Substitutions in a nanobody directed at a bacterial dTDP-4-dehydrorhamnose 3,5-epimerase

The target, a bacterial dTDP-4-dehydrorhamnose 3,5-epimerase or a domain of it, had the sequence: MDLIETEFPGLLVIEPIVYRDKRGFFLESFNKKAFADKGLPTDFVQDNHAYSSGIGVVRGLHLQLPPHAQAKLVWVTRGAVSDVVVDLRKGSPTYKRSFRIELSAENFRRLFIPKGFAHGYETLTEENEFMYKVDAGYAPGSEAGIRWDDPELAISWKTGNPVLSDKDRELPLLAQFDSPFDF

The starting binder, a nanobody of 122 residues, had the sequence: QVQLQESGGGSVQAGGSLKLSCAASGRTFSEYLVGWFRQAPGQDREFVATISIGGYTLYADSVKGRFTISRDNAKNTGYLQMNSLKPEDTAVYYCAASGGLRTLGARLWDYWGQGTQVTVSS

Co-folded model of the target and the binder:
Amino acid sequence: MDLIETEFPGLLVIEPIVYRDKRGFFLESFNKKAFADKGLPTDFVQDNHAYSSGIGVVRGLHLQLPPHAQAKLVWVTRGAVSDVVVDLRKGSPTYKRSFRIELSAENFRRLFIPKGFAHGYETLTEENEFMYKVDAGYAPGSEAGIRWDDPELAISWKTGNPVLSDKDRELPLLAQFDSPFDF
Amino acid sequence: QVQLQESGGGSVQAGGSLKLSCAASGRTFSEYLVGWFRQAPGQDREFVATISIGGYTLYADSVKGRFTISRDNAKNTGYLQMNSLKPEDTAVYYCAASGGLRTLGARLWDYWGQGTQVTVSS
Repeated sequence: MDLIETEFPGLLVIEPIVYRDKRGFFLESFNKKAFADKGLPTDFVQDNHAYSSGIGVVRGLHLQLPPHAQAKLVWVTRGAVSDVVVDLRKGSPTYKRSFRIELSAENFRRLFIPKGFAHGYETLTEENEFMYKVDAGYAPGSEAGIRWDDPELAISWKTGNPVLSDKDRELPLLAQFDSPFDF
Repeated sequence: QVQLQESGGGSVQAGGSLKLSCAASGRTFSEYLVGWFRQAPGQDREFVATISIGGYTLYADSVKGRFTISRDNAKNTGYLQMNSLKPEDTAVYYCAASGGLRTLGARLWDYWGQGTQVTVSS
């Protein structure tokens, strides 16, 4: 697997080795030894799968707060998304900046997201299957987020009229968020 | 299911202080977000403050610096310390709990107390 560093410290794009033949393809979605050999976390405890129907579905921006903070490995197995993260680590050179990348079944990209990032995505295709691994289990009482349309972040979503959950529409703005994360 | 009961409301002069308590029963409070909302006559319930299970807080701008939310998970109790009270703080104050994402919308919170009246006179 190839690791691509971003301007965001610890935020990595991962391109797996894809083996193709007449039947299709094979890749390792996760290999513990390969991650360990690259100095990446290997202690993922939960895998999640989300299906979304329709273009312009927005999920996020979410994170879990300490003591249940999560690192994430994310990818798409059907369709495509615009994946968005926000660095909420105080003292980071990229603090309060957003990063965006397309993840698709066609490009096989993974994003490794350290603890201290808020995460969301926008669906770009009619059918989407979004996969991710986390290193801390679901802790709803630690779950928090930043509103998708935060004016300081000014994220350039492709849709002008997203489909969001009621809870995602009512998330606080970045200006209200006192981050517990330090770089 | 969690059941919530507020106490500590009352009347106070402007500049005064009150401390509200929220006692939980039924299930452990330690697995829930705790929030405080308030409702003045003829108004919708508005967000005041919330505290996560890890103790991380969020405040409405109108109360930031004057109010302090806290929780004691061992006693299944949440608190709202209200200092430098103003007449516009007059409202029924509600304790709320949620098993999910920290959101500002009152209608999106799962469990509610009955409310306690706070009256601030000039």

Residues were numbered sequentially along each chain, without an antibody numbering scheme. All structures were predicted, and each effect came from comparing modelled interfaces rather than from measurement.

The site comprised a target loop and strand running from Tyr138 to Gly145, a partly helical stretch from Asp166 to Pro180, and a nearby patch around Leu65 and Pro66. The binder's CDR3 placed Leu101 against the target's His62, Glu143, Ala144, Lys167 and Leu171, hydrogen-bonded to the backbone at Glu143 and Glu170, and formed a salt bridge from Arg107 to Asp166. CDR1 and CDR2 met at the target's Gly141, and CDR2 also covered several nonpolar residues. Each variant was made from the running best, initially the starting design, and compared with it.

The first variant combined p.Gly99Gln and p.Gly105Ser in CDR3, where Gly99 had grazed the target's Tyr138 and Pro140, and Gly105 its Glu170. The pair was predicted to weaken binding and was dropped. No reliable pose emerged. The loop may have needed the small size or flexibility of glycine at one position, but the two effects could not be separated.

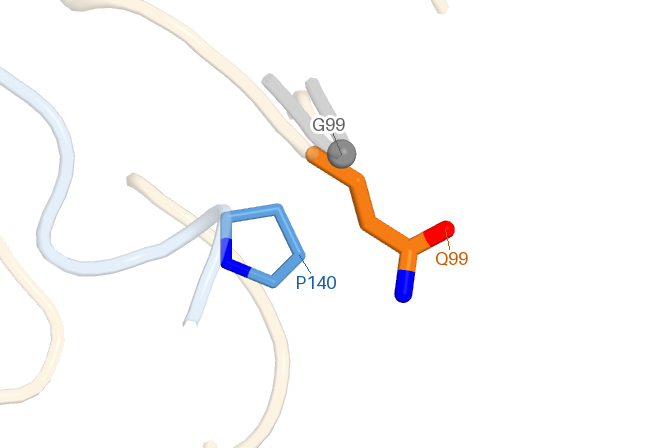
Close-up of p.Gly99Gln beside Pro140, with the old side chain in gray, the new one in orange and target residues in blue. Throughout, dashed lines are the polar contacts of just the one model drawn; some don't hold up in repeat predictions, and the text doesn't count them.

Variant 2 carried p.Tyr56Asn and p.Thr103Arg. The binder's Tyr56 had rested on the target's Leu65, Pro66 and Pro180, while Thr103 had hydrogen-bonded to the backbone of Glu170. Predicted affinity decreased sharply, and the starting design was retained. The binder could not be placed with confidence. Asparagine probably covered the nonpolar patch poorly, and the long arginine may have been unable to reproduce threonine's short-range bond.

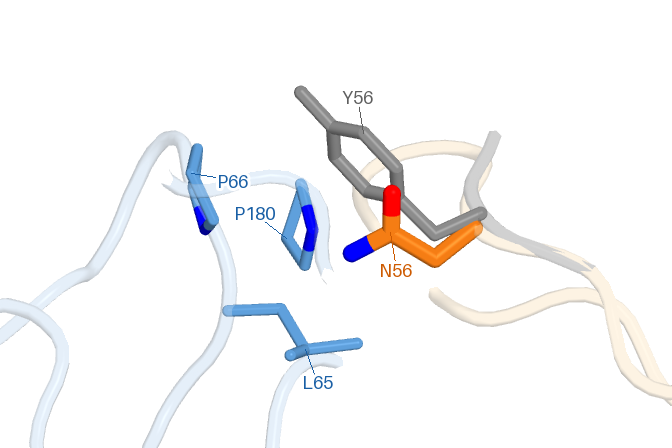
The p.Tyr56Asn substitution, overlaid on the earlier pose, with target residues Leu65, Pro66 and Pro180.

In variant 3, p.Tyr56Leu replaced the same tyrosine, and p.Gly100Ile replaced a glycine that had lightly touched the target's Pro140, Glu143 and Lys167. This variant was far less likely to bind, by the model, and was discarded with its pose unresolved. Since leucine preserved nonpolar character at position 56, crowding by the branched Ile100 was a plausible, though unproven, cause.

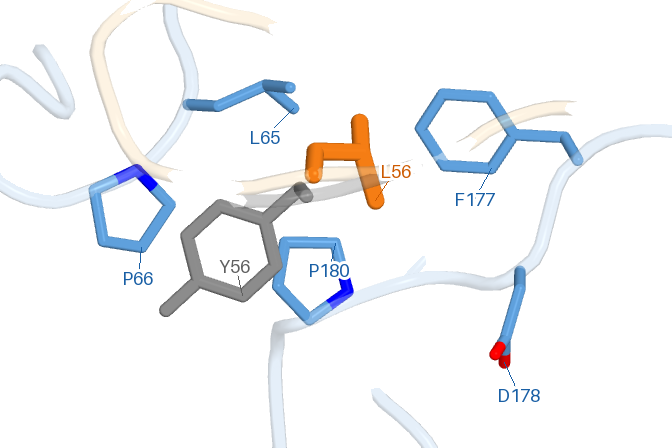
The p.Tyr56Leu substitution, overlaid on the earlier pose, near target residues Leu65, Pro66, Phe177 and Pro180.

Variant 4 introduced p.Arg102Trp alone. The binder's Arg102 had lain against the target's Ala144 and formed a main-chain hydrogen bond with Glu143. The substitution was predicted to improve binding, and this variant became the running best. Trp102 kept both interactions, added packing against Leu65, Pro172 and Phe177, and hydrogen-bonded to the backbone of Gly145. The indole apparently filled a hydrophobic recess that the charged arginine had left largely unused, while its ring NH found a polar partner.

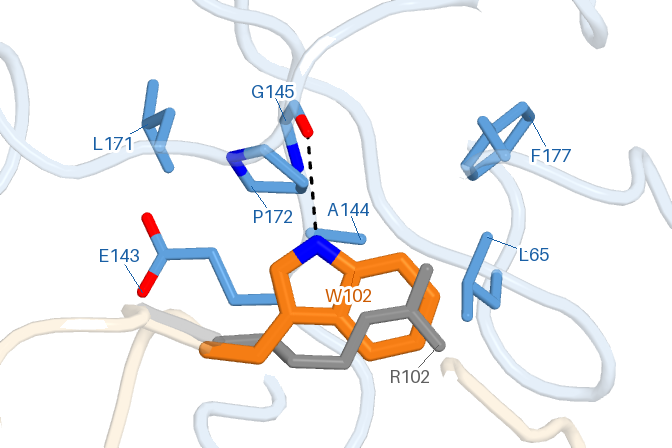
Close-up of p.Arg102Trp among target residues Leu65, Glu143, Ala144, Gly145, Pro172 and Phe177.

Variant 5 paired p.Glu31Gly in CDR1 with p.Ile53Lys in CDR2. Glu31 had only brushed the target's Gly141, whereas Ile53 had packed against it and bonded to it backbone to backbone. Predicted affinity was essentially unchanged, so the running best stood. Gly31 and Lys53 retained these contacts, suggesting that neither depended much on the particular side chain. Elsewhere, the binder's Leu101 lost a backbone hydrogen bond to Glu143, and Trp102 lost its contacts with Gly145 and Pro172, without an evident net cost.

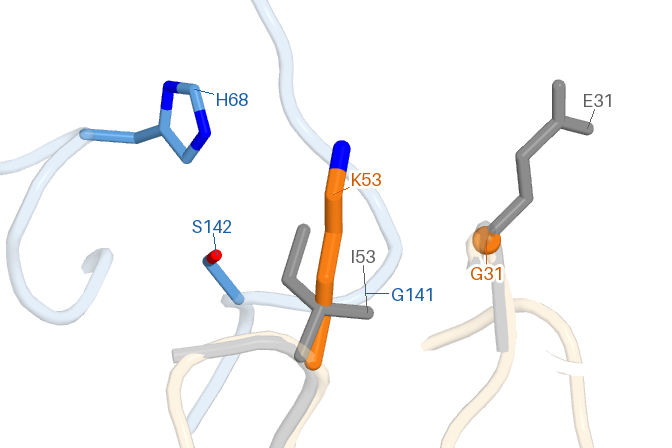
The p.Ile53Lys and p.Glu31Gly substitutions near target residues His68, Gly141 and Ser142.

Variant 6 contained p.Leu33Pro and p.Ile53Thr. Both original residues had packed on the target's Gly141, with Ile53 also supplying its main-chain bond. The combination was expected to hurt considerably and was not kept. It yielded no dependable pose. Because position 53 had accommodated lysine, suspicion fell more on Pro33, which lacks a backbone NH and could have distorted the end of CDR1.

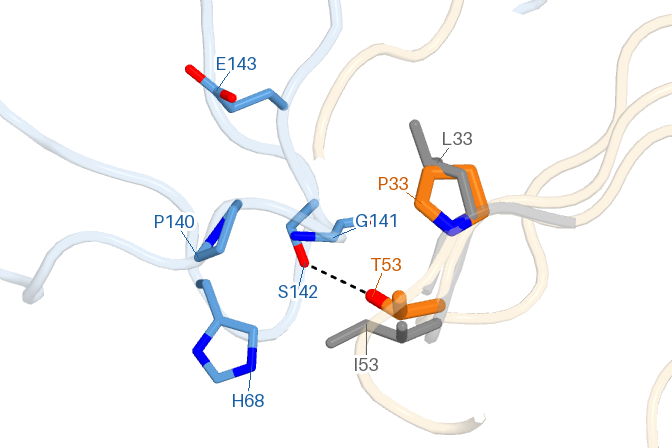
The p.Ile53Thr and p.Leu33Pro substitutions beside His68 and the target segment from Pro140 to Glu143.

Variant 7 brought together p.Gly100His and p.Leu101Val. Gly100 had sat at the edge of contact with the target's Pro140, Glu143 and Lys167, and Leu101 had occupied the pocket formed by His62, Glu143, Ala144, Lys167 and Leu171. A large loss of affinity was predicted, and both were abandoned. No arrangement of the complex was convincing. Histidine may have lacked room, or the shorter valine may have underfilled the pocket.

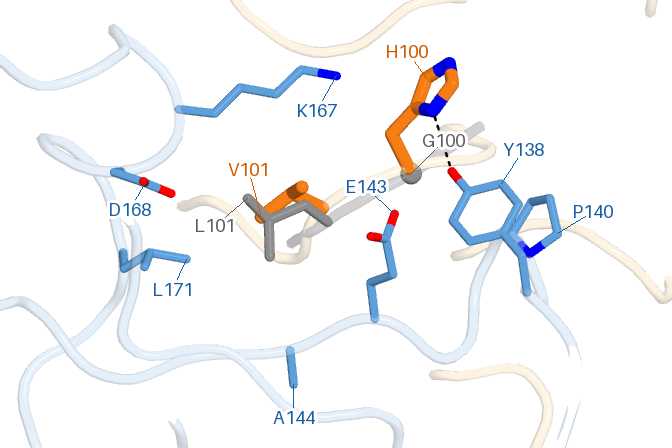
The p.Leu101Val and p.Gly100His substitutions among target residues Pro140, Glu143, Ala144, Lys167 and Leu171.

In variant 8, p.Tyr56Ile accompanied p.Gly99Phe. Tyr56 had covered the target's Leu65, Pro66 and Pro180, and Gly99 had made only glancing contact with Pro140. Together they were predicted to strengthen binding greatly, and both entered the running best. Ile56 retained Leu65 and Pro180 but gave up Pro66, while Phe99 now packed against Pro140. Aromatic rings stack favorably on proline, which offered a likely explanation, although neither substitution was tested alone. The result also indicated that position 56 did not need a ring and that position 99 could accept bulk.

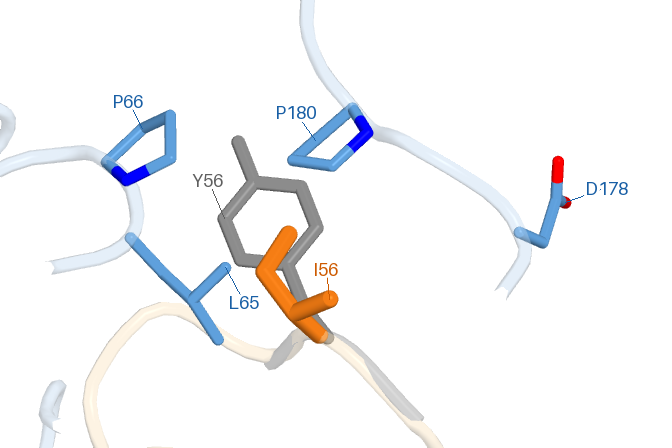
Close-up of p.Tyr56Ile with target residues Leu65, Pro66, Asp178 and Pro180.

Variant 9 consisted of p.Tyr59Trp and p.Leu104Ile. The binder's Tyr59 had just reached the target's Gln176, and Leu104 had packed on Pro172 while making a main-chain bond with Glu170. Predicted affinity decreased, and the running best was unchanged. Both new residues kept their predecessors' contacts, although the binder's Ile53 lost packing it had acquired against the target's His68. The contacts offered no clear explanation beyond a possible small shift in fit.

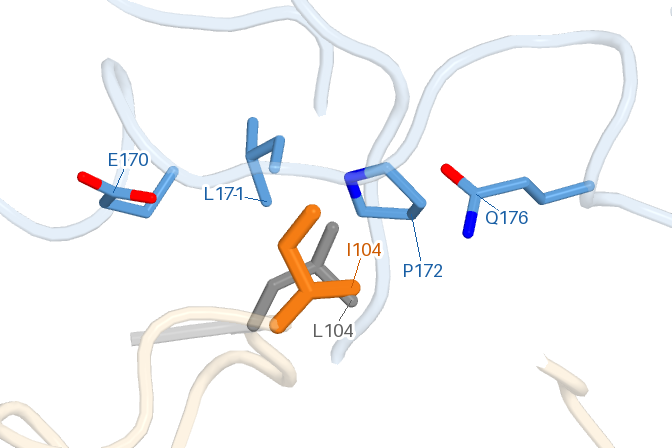
Close-up of p.Leu104Ile with target residues Glu170, Leu171, Pro172 and Gln176.

Variant 10 altered adjacent CDR2 residues through p.Leu58Lys and p.Tyr59Arg. Leu58 had lain on the target's Pro172 and Gln176, with Tyr59 skimming the latter. These substitutions were predicted to impair binding severely and were rejected. The pose was uncertain, but two flexible, positively charged side chains were probably poor replacements beside the nonpolar ring of Pro172.

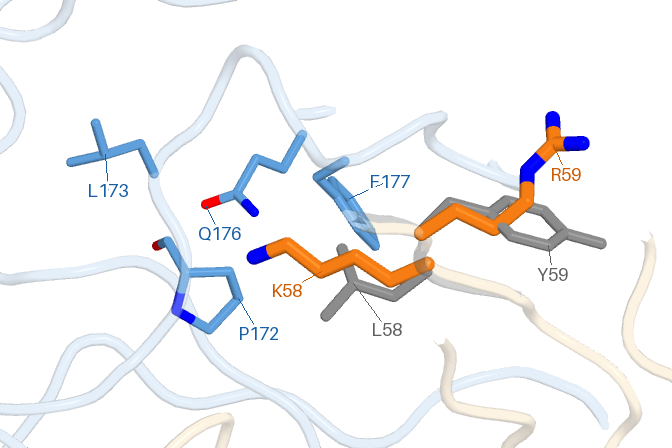
The p.Leu58Lys and p.Tyr59Arg substitutions, overlaid on the earlier pose, near target residues Pro172, Leu173, Gln176 and Phe177.

Variant 11 combined p.Ser52Arg with p.Leu101Val. Ser52 had been in marginal contact with the target's Leu65, Gly141 and Ser142, and Leu101 had filled its pocket beside Ala144 and Leu171. By the model, binding became much less likely, and the variant was set aside without a trustworthy pose. A second loss involving Val101 supported a need for leucine's reach, but arginine could equally have overcrowded position 52.

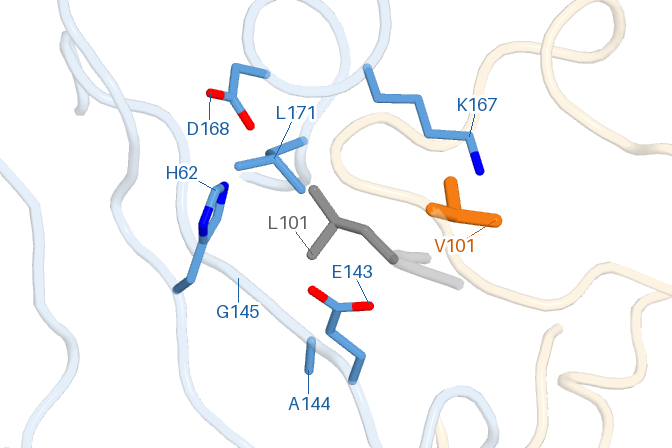
The p.Leu101Val substitution, overlaid on the earlier pose, among target residues His62, Glu143, Ala144, Lys167 and Leu171.

Variant 12 carried p.Tyr32Glu and p.Ser52Gly. Tyr32 had grazed the target's Gly141, as had Ser52 along with Leu65 and Ser142. The pair was expected to hurt substantially and was not carried forward. No settled pose was obtained, and such light contacts did not account for the loss. One or both residues may instead have supported the shapes of the binder's own loops.

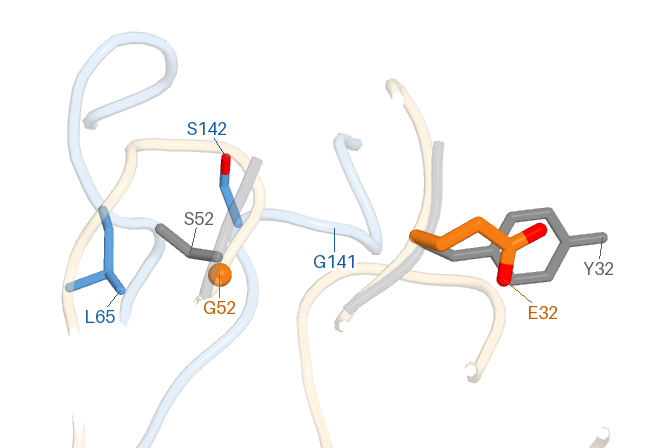
The p.Ser52Gly and p.Tyr32Glu substitutions, overlaid on the earlier pose, near target residues Leu65, Gly141 and Ser142.

Variant 13 made the single substitution p.Gly105Ile, at a glycine whose backbone by then hydrogen-bonded to the target's Glu170. Predicted affinity fell steeply, leaving the running best in place. The binder no longer adopted a credible pose. A branched side chain probably clashed or disfavored the backbone conformation needed here, consistent with the earlier loss in the variant containing Ser105.

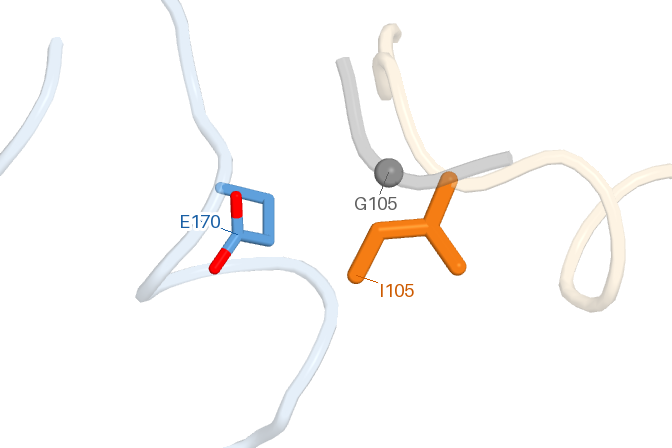
Close-up of p.Gly105Ile beside the target's Glu170.

Variant 14 joined p.Ile53Val to p.Ser98Leu. Ile53 had packed on the target's His68 and Gly141 and bonded to the backbone of Gly141, while Ser98 in CDR3 had lightly touched Lys167. The pair was expected to help and was adopted into the running best. Val53 kept the Gly141 interactions but lost His68, Leu98 remained peripheral, and the binder's Leu108 no longer packed on Glu170. The contacts therefore did not explain the gain, which might have reflected better support within the binder.

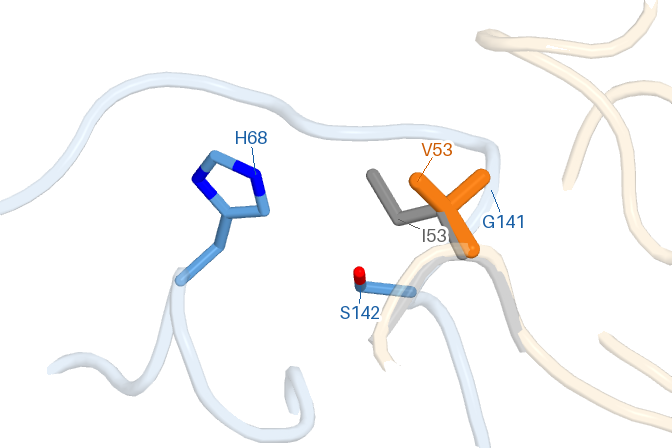
Close-up of p.Ile53Val with target residues His68, Gly141 and Ser142.

Variant 15 introduced p.Glu31Tyr and p.Leu58Tyr. Glu31 by then formed a main-chain bond with the target's Gly141, and Leu58 still packed on Pro172 and Gln176. Binding was predicted to weaken markedly, and neither substitution was retained. Tyr58 kept those contacts and added Phe177, and the binder's Asp61 gained a hydrogen bond to Gln176. Tyr31, however, lost the backbone bond and only skimmed Pro140 and Gly141. Gly31 had been tolerated without that bond in an earlier background, so the bulky rings may have shifted the overall fit, despite the added contacts.

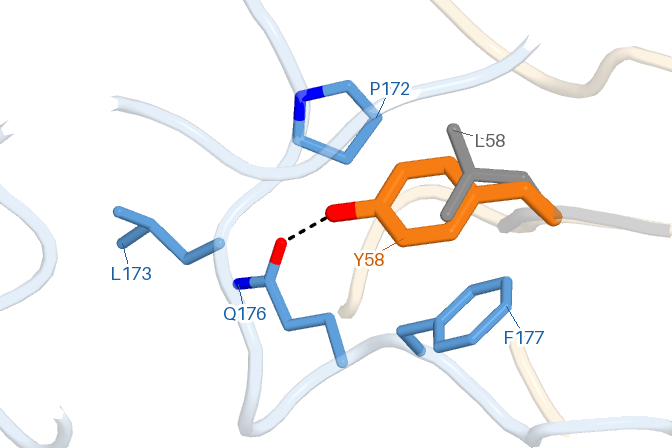
Close-up of p.Leu58Tyr with target residues Pro172, Leu173, Gln176 and Phe177.

The best design overall was variant 14, which carried p.Ile53Val, p.Tyr56Ile, p.Ser98Leu, p.Gly99Phe and p.Arg102Trp. It had a confidently modelled interface and was predicted to bind far more strongly than the starting design.

Its sequence was: QVQLQESGGGSVQAGGSLKLSCAASGRTFSEYLVGWFRQAPGQDREFVATISVGGITLYADSVKGRFTISRDNAKNTGYLQMNSLKPEDTAVYYCAALFGLWTLGARLWDYWGQGTQVTVSS

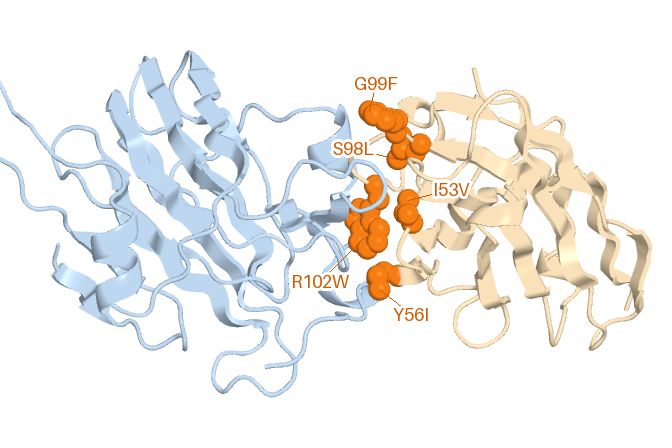
The whole final complex, with the target in pale blue, the binder in pale orange and side chains that differ from the start as orange spheres.

Taken together, the predictions favored a binder with hydrophobic side chains arranged around a set of backbone hydrogen bonds. CDR3 carried most of the interface, with tryptophan at position 102 against the target's Leu65, Ala144, Pro172 and Phe177, leucine at 101 in the adjoining pocket, phenylalanine at 99 on Pro140 and leucine at 104 on Pro172. The binder's Thr103, Leu104 and Gly105 hydrogen-bonded to the target's Glu170, with which Arg107 now formed its salt bridge, and Leu108 covered Asp166 and Lys167. Outside CDR3, aliphatic residues at positions 33, 53, 56 and 58 suited the surfaces at Gly141, Leu65, Pro180 and Pro172, while the backbones of residues 31 and 53 held Gly141.

The clearest thing to avoid was a bulky replacement for the binder's Gly105. On the weaker evidence of paired substitutions, the predictions also favored keeping Gly100, Leu101, Thr103, Tyr32 and Ser52, and avoiding proline at 33, a small polar residue at 56, positive charge at 58 and 59, and tyrosines together at 31 and 58.